# Designing a minibinder against antibiotic biosynthesis monooxygenase

The target is an antibiotic biosynthesis monooxygenase from unclassified Chloroflexota.

Target sequence: MITLTAKLTAAEGKADAMQAALVKMIAEVQAKEPGVMQYALHSVEGQPGVFFFYEQYADDAAFAAHRTTDHMKAFGAALGDLMDGRMELTRLNYIDGVKR

Starting binder: MSSLERLREKLRESLEVYGPGSPELLRELEEAMREVEDEDLSAEEFAEEFLERLVEKVSLKDALGFMVYAETQIEDEYQDASERVRRRYRRFLR

Computed backbone of the complex, before any changes:
Amino acid sequence: MITLTAKLTAAEGKADAMQAALVKMIAEVQAKEPGVMQYALHSVEGQPGVFFFYEQYADDAAFAAHRTTDHMKAFGAALGDLMDGRMELTRLNYIDGVKR
Amino acid sequence: MSSLERLREKLRESLEVYGPGSPELLRELEEAMREVEDEDLSAEEFAEEFLERLVEKVSLKDALGFMVYAETQIEDEYQDASERVRRRYRRFLR
Repeated sequence: MITLTAKLTAAEGKADAMQAALVKMIAEVQAKEPGVMQYALHSVEGQPGVFFFYEQYADDAAFAAHRTTDHMKAFGAALGDLMDGRMELTRLNYIDGVKR
Repeated sequence: MSSLERLREKLRESLEVYGPGSPELLRELEEAMREVEDEDLSAEEFAEEFLERLVEKVSLKDALGFMVYAETQIEDEYQDASERVRRRYRRFLR
């Protein structure tokens, strides 16, 4: 299980367009990538235009496949003029959590 | 493998994934890469020089799209170079 977070910041005036592009990406992942176990988009309270993904992949192969899909390329193309600063990616190692 | 060699390899891999949807873009990306390969540069300097050449060869929108795509693939020195180039040129999108 590969777990990571991604923080993305929209350029001034681009937050709505960026949200639409991110939601479109989610739809593609849902339809085409069964190895993506979680791909959850959030806005960040108090930070307009800042978006946060919580992501989980079944294994290394699922993660590698995600990075080379047609919709990943389209995602890059769509965000090229929408994103401010760099995408902040953090790889996580699970320790423990609440089980319900 | 040196950090420069690793960066070159990752950029080549990114070109091969991103470029096939546009033969013209792939050609220009490969040309930009080749033009910088002969220079004695650090990994970060190589990335920035490559991206500057790319901005000269393709539309700004296409260059920025590749830059964001490659940021999903490549870490560290590339990220800093890419952010710097994107900030430099963003005001010209209007």

Every structure and every verdict on binding here comes from prediction, not measurement.

## Binder helices 4 and 5

With Q73Y+Q79Y+R86Q, the binder is predicted to bind worse than the starting design, which remains the baseline. Binder Tyr79 gains hydrogen bonds to target Arg86 and the Met87 backbone. However, replacing binder Gln73 and Arg86 removes hydrogen bonds to the target backbone at Arg67, Met83 and Gly85, which probably outweighs the gain.

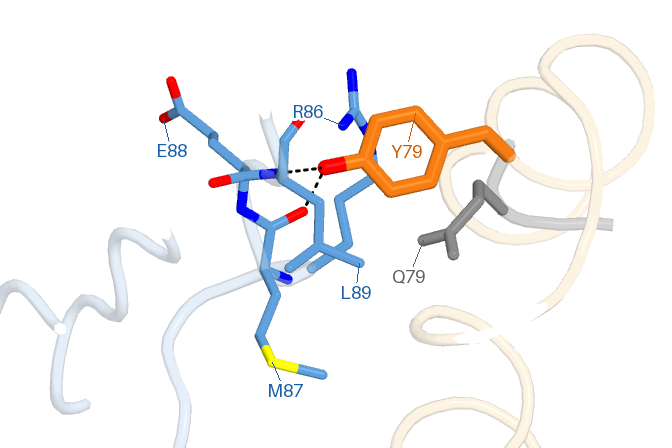
Q79Y beside target Arg86, Met87, Glu88 and Leu89, with the old side chain gray, the new one orange and the target blue. Throughout, dashed lines are the polar contacts of just the one model drawn; a bond that most other predictions lack is treated as absent in the text.

L64I+G65A+Q73V+E83V, compared with the baseline, is predicted to reduce affinity sharply. The mutant cannot be placed reliably on the target, so its contacts are unknown. Valine lacks the amide that binder Gln73 offers the target Arg67 backbone, and binder Ala65 may crowd the target helix near Gly76 and Gly80.

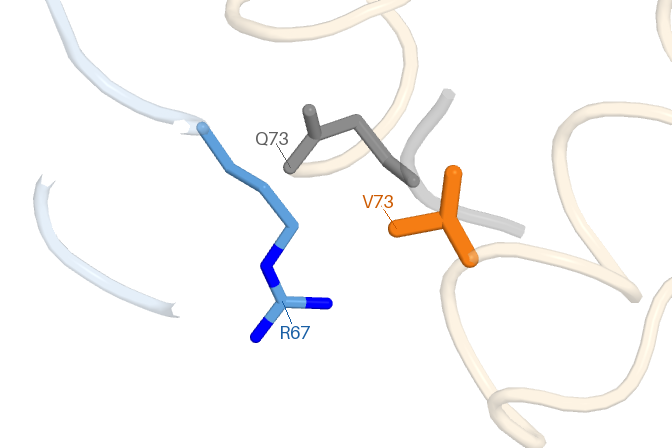
Q73V beside target Arg67.

Introduced into the baseline, Y69F+E71R+D80L+R86Q produces a large loss in predicted binding and leaves the complex uncertain. Binder Tyr69 and Arg86 lose groups that hydrogen-bond to the target backbone. Charge may matter too: binder Asp80 gives up its salt bridge with target Arg86, while binder Arg71 brings a like charge near that residue.

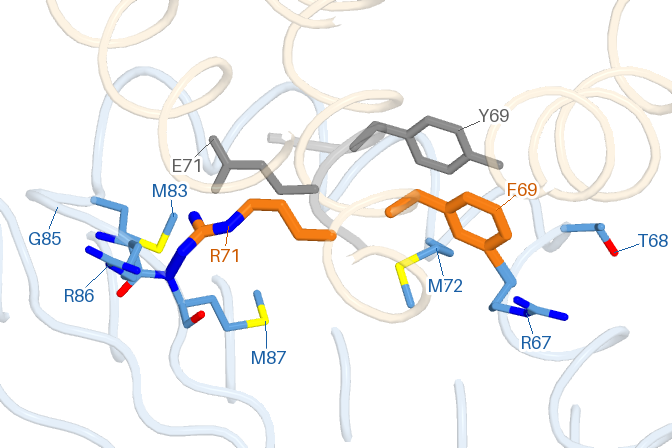
Y69F and E71R with target Arg67, Met72, Arg86 and Met87.

The L64I+V68S+E71M+R90A mutant is modelled as binding far less strongly than the baseline, with no dependable arrangement. In the baseline, binder Val68 nestles against target Gly76, Leu79, Gly80 and Met83, a nonpolar patch that serine should suit poorly. Alanine also cannot keep the salt bridge from binder Arg90 to target Asp84.

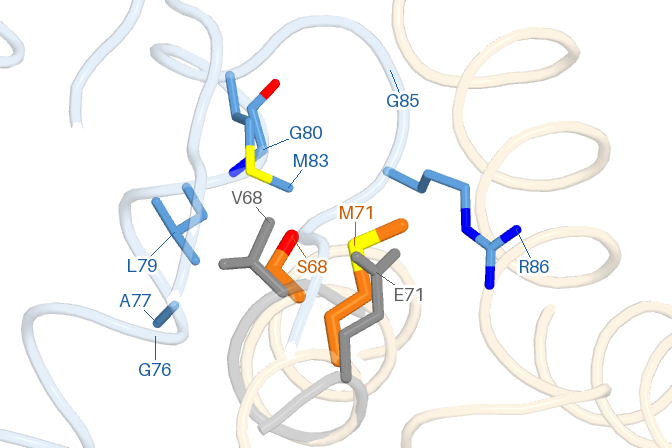
V68S and E71M with target Gly76, Leu79, Gly80, Met83 and Arg86.

As for Y18N+L64P+Y69F+L93Y, predicted binding ends up far worse, and the binder's position is unclear. Binder Leu64 rests against target Gly80, and proline, which lacks a backbone NH, could distort helix 4 there. Losing the binder's Tyr18 ring beside target Lys73, or its Tyr69 hydroxyl, may add to the cost.

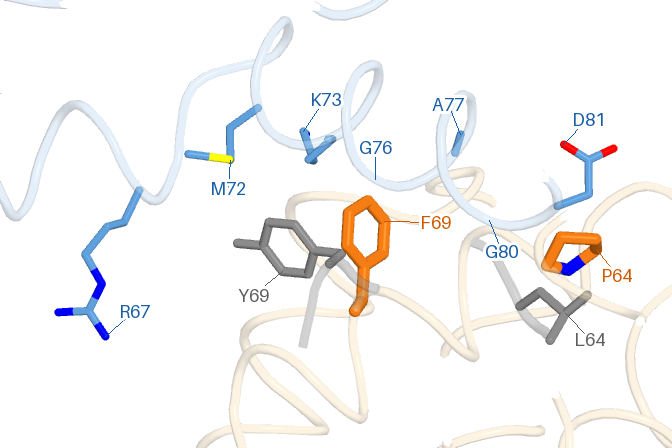
Y69F and L64P, laid onto the baseline's pose, with target Arg67, Met72, Lys73 and Gly80.

## The target's Asp81 and the adjoining loop

L26I+K61R+D76G+E83Y is predicted to enhance affinity and becomes the baseline. Binder Tyr83 still lies against target Gly85 and Arg86 and adds a hydrogen bond to target Asp84, plausibly a better neighbor for a hydroxyl than for another acid. Binder Arg61 preserves the salt bridge with target Asp81. Binder Gly76 only grazes the target and Ile26 makes no lasting contact, but neither can be ruled out.

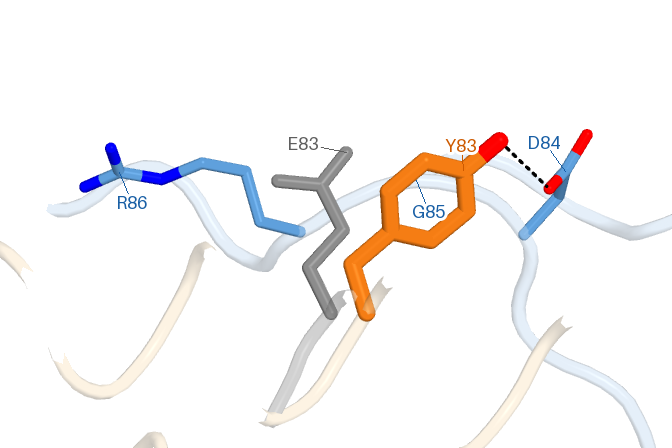
E83Y beside target Asp84, Gly85 and Arg86.

Introduced into this baseline, G76D+Y83F+L93M produces a loss in computed binding. Binder Phe83 keeps the ring's packing but loses the hydrogen bond to target Asp84, while binder Met93 touches target Asp81 as leucine does. The missing hydroxyl may be responsible, or the binder's loop may prefer flexible glycine at position 76.

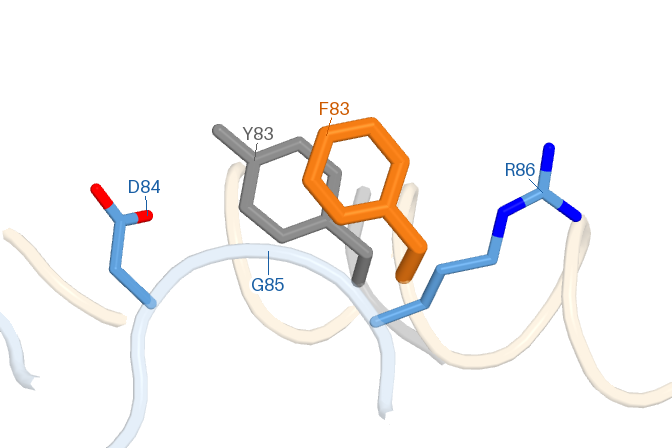
Y83F beside target Asp84, Gly85 and Arg86.

The D80E+R90L mutant is expected to bind far less strongly than the baseline, and no trustworthy complex emerges. In the baseline, binder Arg90 touches target Ala11, hydrogen-bonds to the Met83 backbone and pairs with Asp84. Leucine can make neither polar contact. Binder Glu80 keeps its charge, but its extra length may misalign the salt bridge with target Arg86.

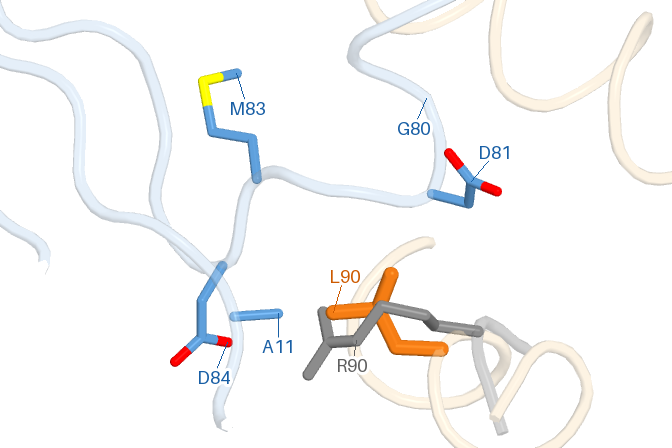
R90L with target Ala11, Asp81, Met83 and Asp84.

## Along the target from Arg67 to Asp81

With V17N+L64F, the binder ends up binding better in the prediction, and both substitutions join the baseline. Binder position 17 trades packing against target Thr68 and Lys73 for a hydrogen bond from its backbone to that lysine. Binder Phe64 stays on target Gly80, where the absence of a side chain may leave room for a flat ring. Meanwhile, binder Arg90 shifts from its salt bridge with target Asp84 to the Asp81 backbone.

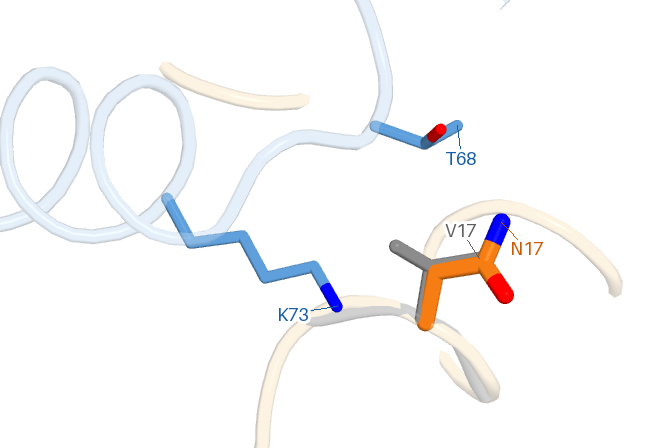
V17N beside target Thr68 and Lys73.

N17M+R61A+T72I+R90Y, compared with the baseline, is predicted to reduce affinity greatly. Binder Met17, Ile72 and Tyr90 all add packing, reaching target Thr68, Phe75 and Ala11 respectively. Yet binder Ala61 loses the salt bridge with target Asp81. Removing two arginines beside an acidic stretch probably costs more than the packing returns.

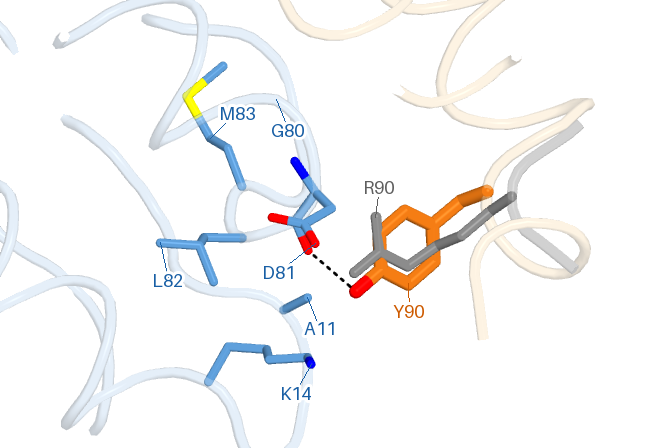
R90Y with target Ala11, Lys14, Asp81 and Met83.

Introducing Y69L+T72I+Q73A+L93M produces a large loss in modelled binding, with no convincing placement on the target. Binder Leu69 and Ala73 have no side-chain groups to hydrogen-bond with the target Arg67 backbone, a likely cause. Binder Ile72 also adds bulk where threonine fits against target Met72 and Met87.

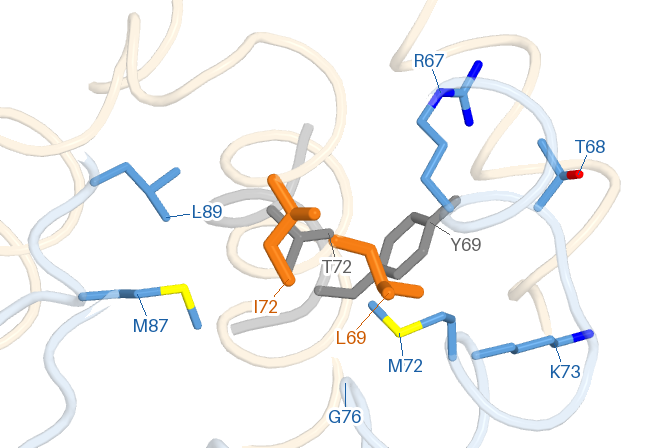
Y69L and T72I with target Arg67, Met72, Lys73 and Met87.

The F64H+Y69I+E71Y+Q73L mutant is computed to bind far less strongly than the baseline, and its contacts are too uncertain to read. Again, both binder side chains that bond to the target Arg67 backbone become nonpolar. A more polar binder His64 over target Gly80, or a bulky binder Tyr71 near target Met87, could also contribute.

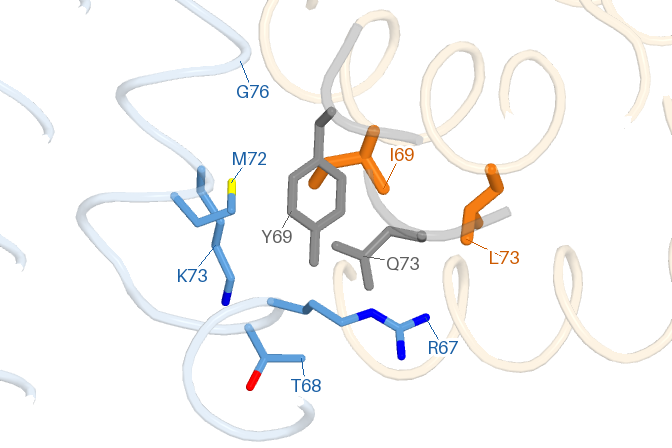
Y69I and Q73L, laid onto the baseline's pose, with target Arg67, Thr68, Met72 and Lys73.

As for K10D+Y18G+R90Q, predicted binding ends up far worse, without a settled orientation. Binder Asp10 should relieve a like-charge encounter with target Arg67. Any benefit seems to be outweighed: glycine removes the binder Tyr18 ring from target Lys73 and may loosen helix 1, while binder Gln90 lacks arginine's charge and reach near target Asp81.

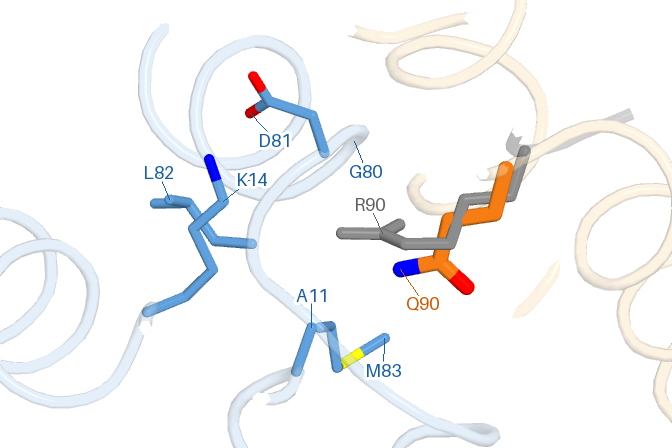
R90Q with target Ala11, Lys14, Asp81 and Met83.

## Around the target's Gly85 and Met87

T72N+Q73F+G76E+Q79E is predicted to reduce affinity steeply relative to the baseline. Binder Asn72 gains a backbone hydrogen bond to target Arg67 but loses contact with target Met87. Binder Phe73 touches target Arg67 without glutamine's hydrogen bonds, binder Glu79 only brushes the target loop, and Glu76 makes no lasting contact. These losses together plausibly explain the drop.

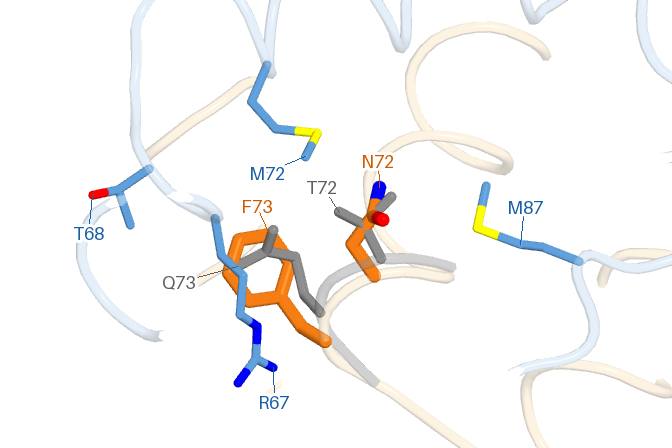
T72N and Q73F with target Arg67, Thr68, Met72 and Met87.

Introduced into the baseline, P20E+E71Q+Y83A produces a gain in predicted binding and is carried forward. Binder Glu20 forms a new salt bridge with target Lys73. At binder position 71, the hydrogen bond moves from the target Met87 backbone to that of Gly85. Binder Gln79 takes up the Met87 bond, and binder Glu75 meets target Leu89. Binder Tyr83 has by now lost its bond to target Asp84, and alanine retains the remaining contact with target Gly85, perhaps explaining why the ring can go.

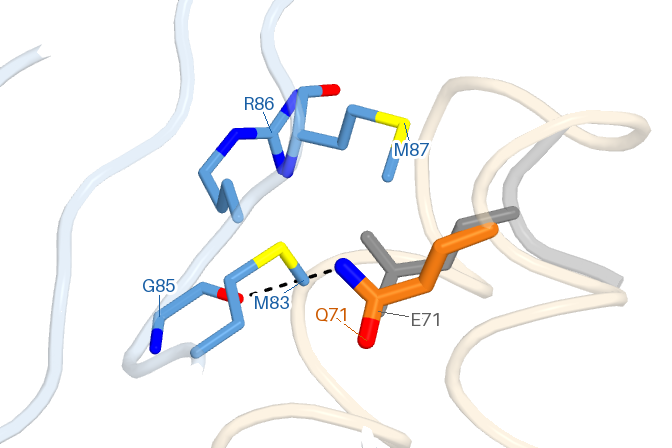
E71Q with target Met83, Gly85, Arg86 and Met87.

The V55E+E75D+R86Y mutant is expected to bind far less strongly than this baseline, and its geometry is unresolved. Tyrosine is unlikely to reproduce the hydrogen bonds from binder Arg86 to the target Met83 and Gly85 backbones. Binder Asp75 may fall short of target Leu89, and binder Glu55, at a position without stable target contact, could disturb the fold.

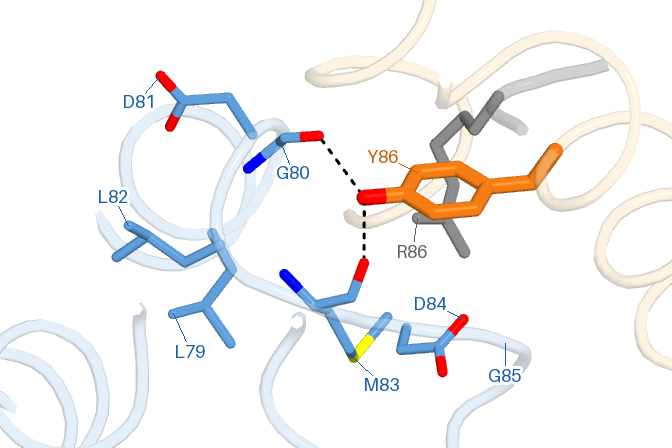
R86Y with target residues Leu79 through Gly85.

## The interface as a whole

The best design carries V17N+P20E+L26I+K61R+L64F+E71Q+D76G+E83A. It is predicted to bind far better than the start, and its interface is modelled with confidence.

Final binder: MSSLERLREKLRESLENYGEGSPELIRELEEAMREVEDEDLSAEEFAEEFLERLVEKVSLRDAFGFMVYAQTQIEGEYQDASARVRRRYRRFLR

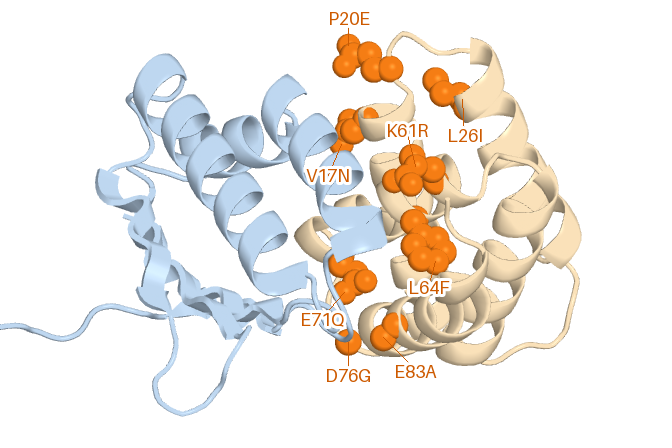
The final complex, with the target pale blue, the binder pale orange and side chains that differ from the start as orange spheres.

Every mutant combines substitutions, so preferences at single positions are inferences. The predictions favor a compact center, with binder Val68 against target Leu79 and Met83, binder Thr72 against target Met72 and Met87, and a hydrophobic residue such as binder Phe64 over target Gly80.

Around that center, they favor polar side chains that hydrogen-bond to the target backbone: binder Tyr69 and Gln73 at target Arg67, and binder Gln71, Gln79 and Arg86 along the target loop from Met83 to Met87. They also favor complementary charges, with binder Glu20 and Asp80 facing target Lys73 and Arg86, binder Arg61 facing target Asp81, and binder Arg87 and Arg90 facing target Asp84. Binder position 83 can be as small as alanine.

The predictions disfavor combinations that trade these hydrogen bonds and salt bridges for hydrophobic bulk, make binder position 68 polar, or put proline or glycine in place of helical side chains that touch the target.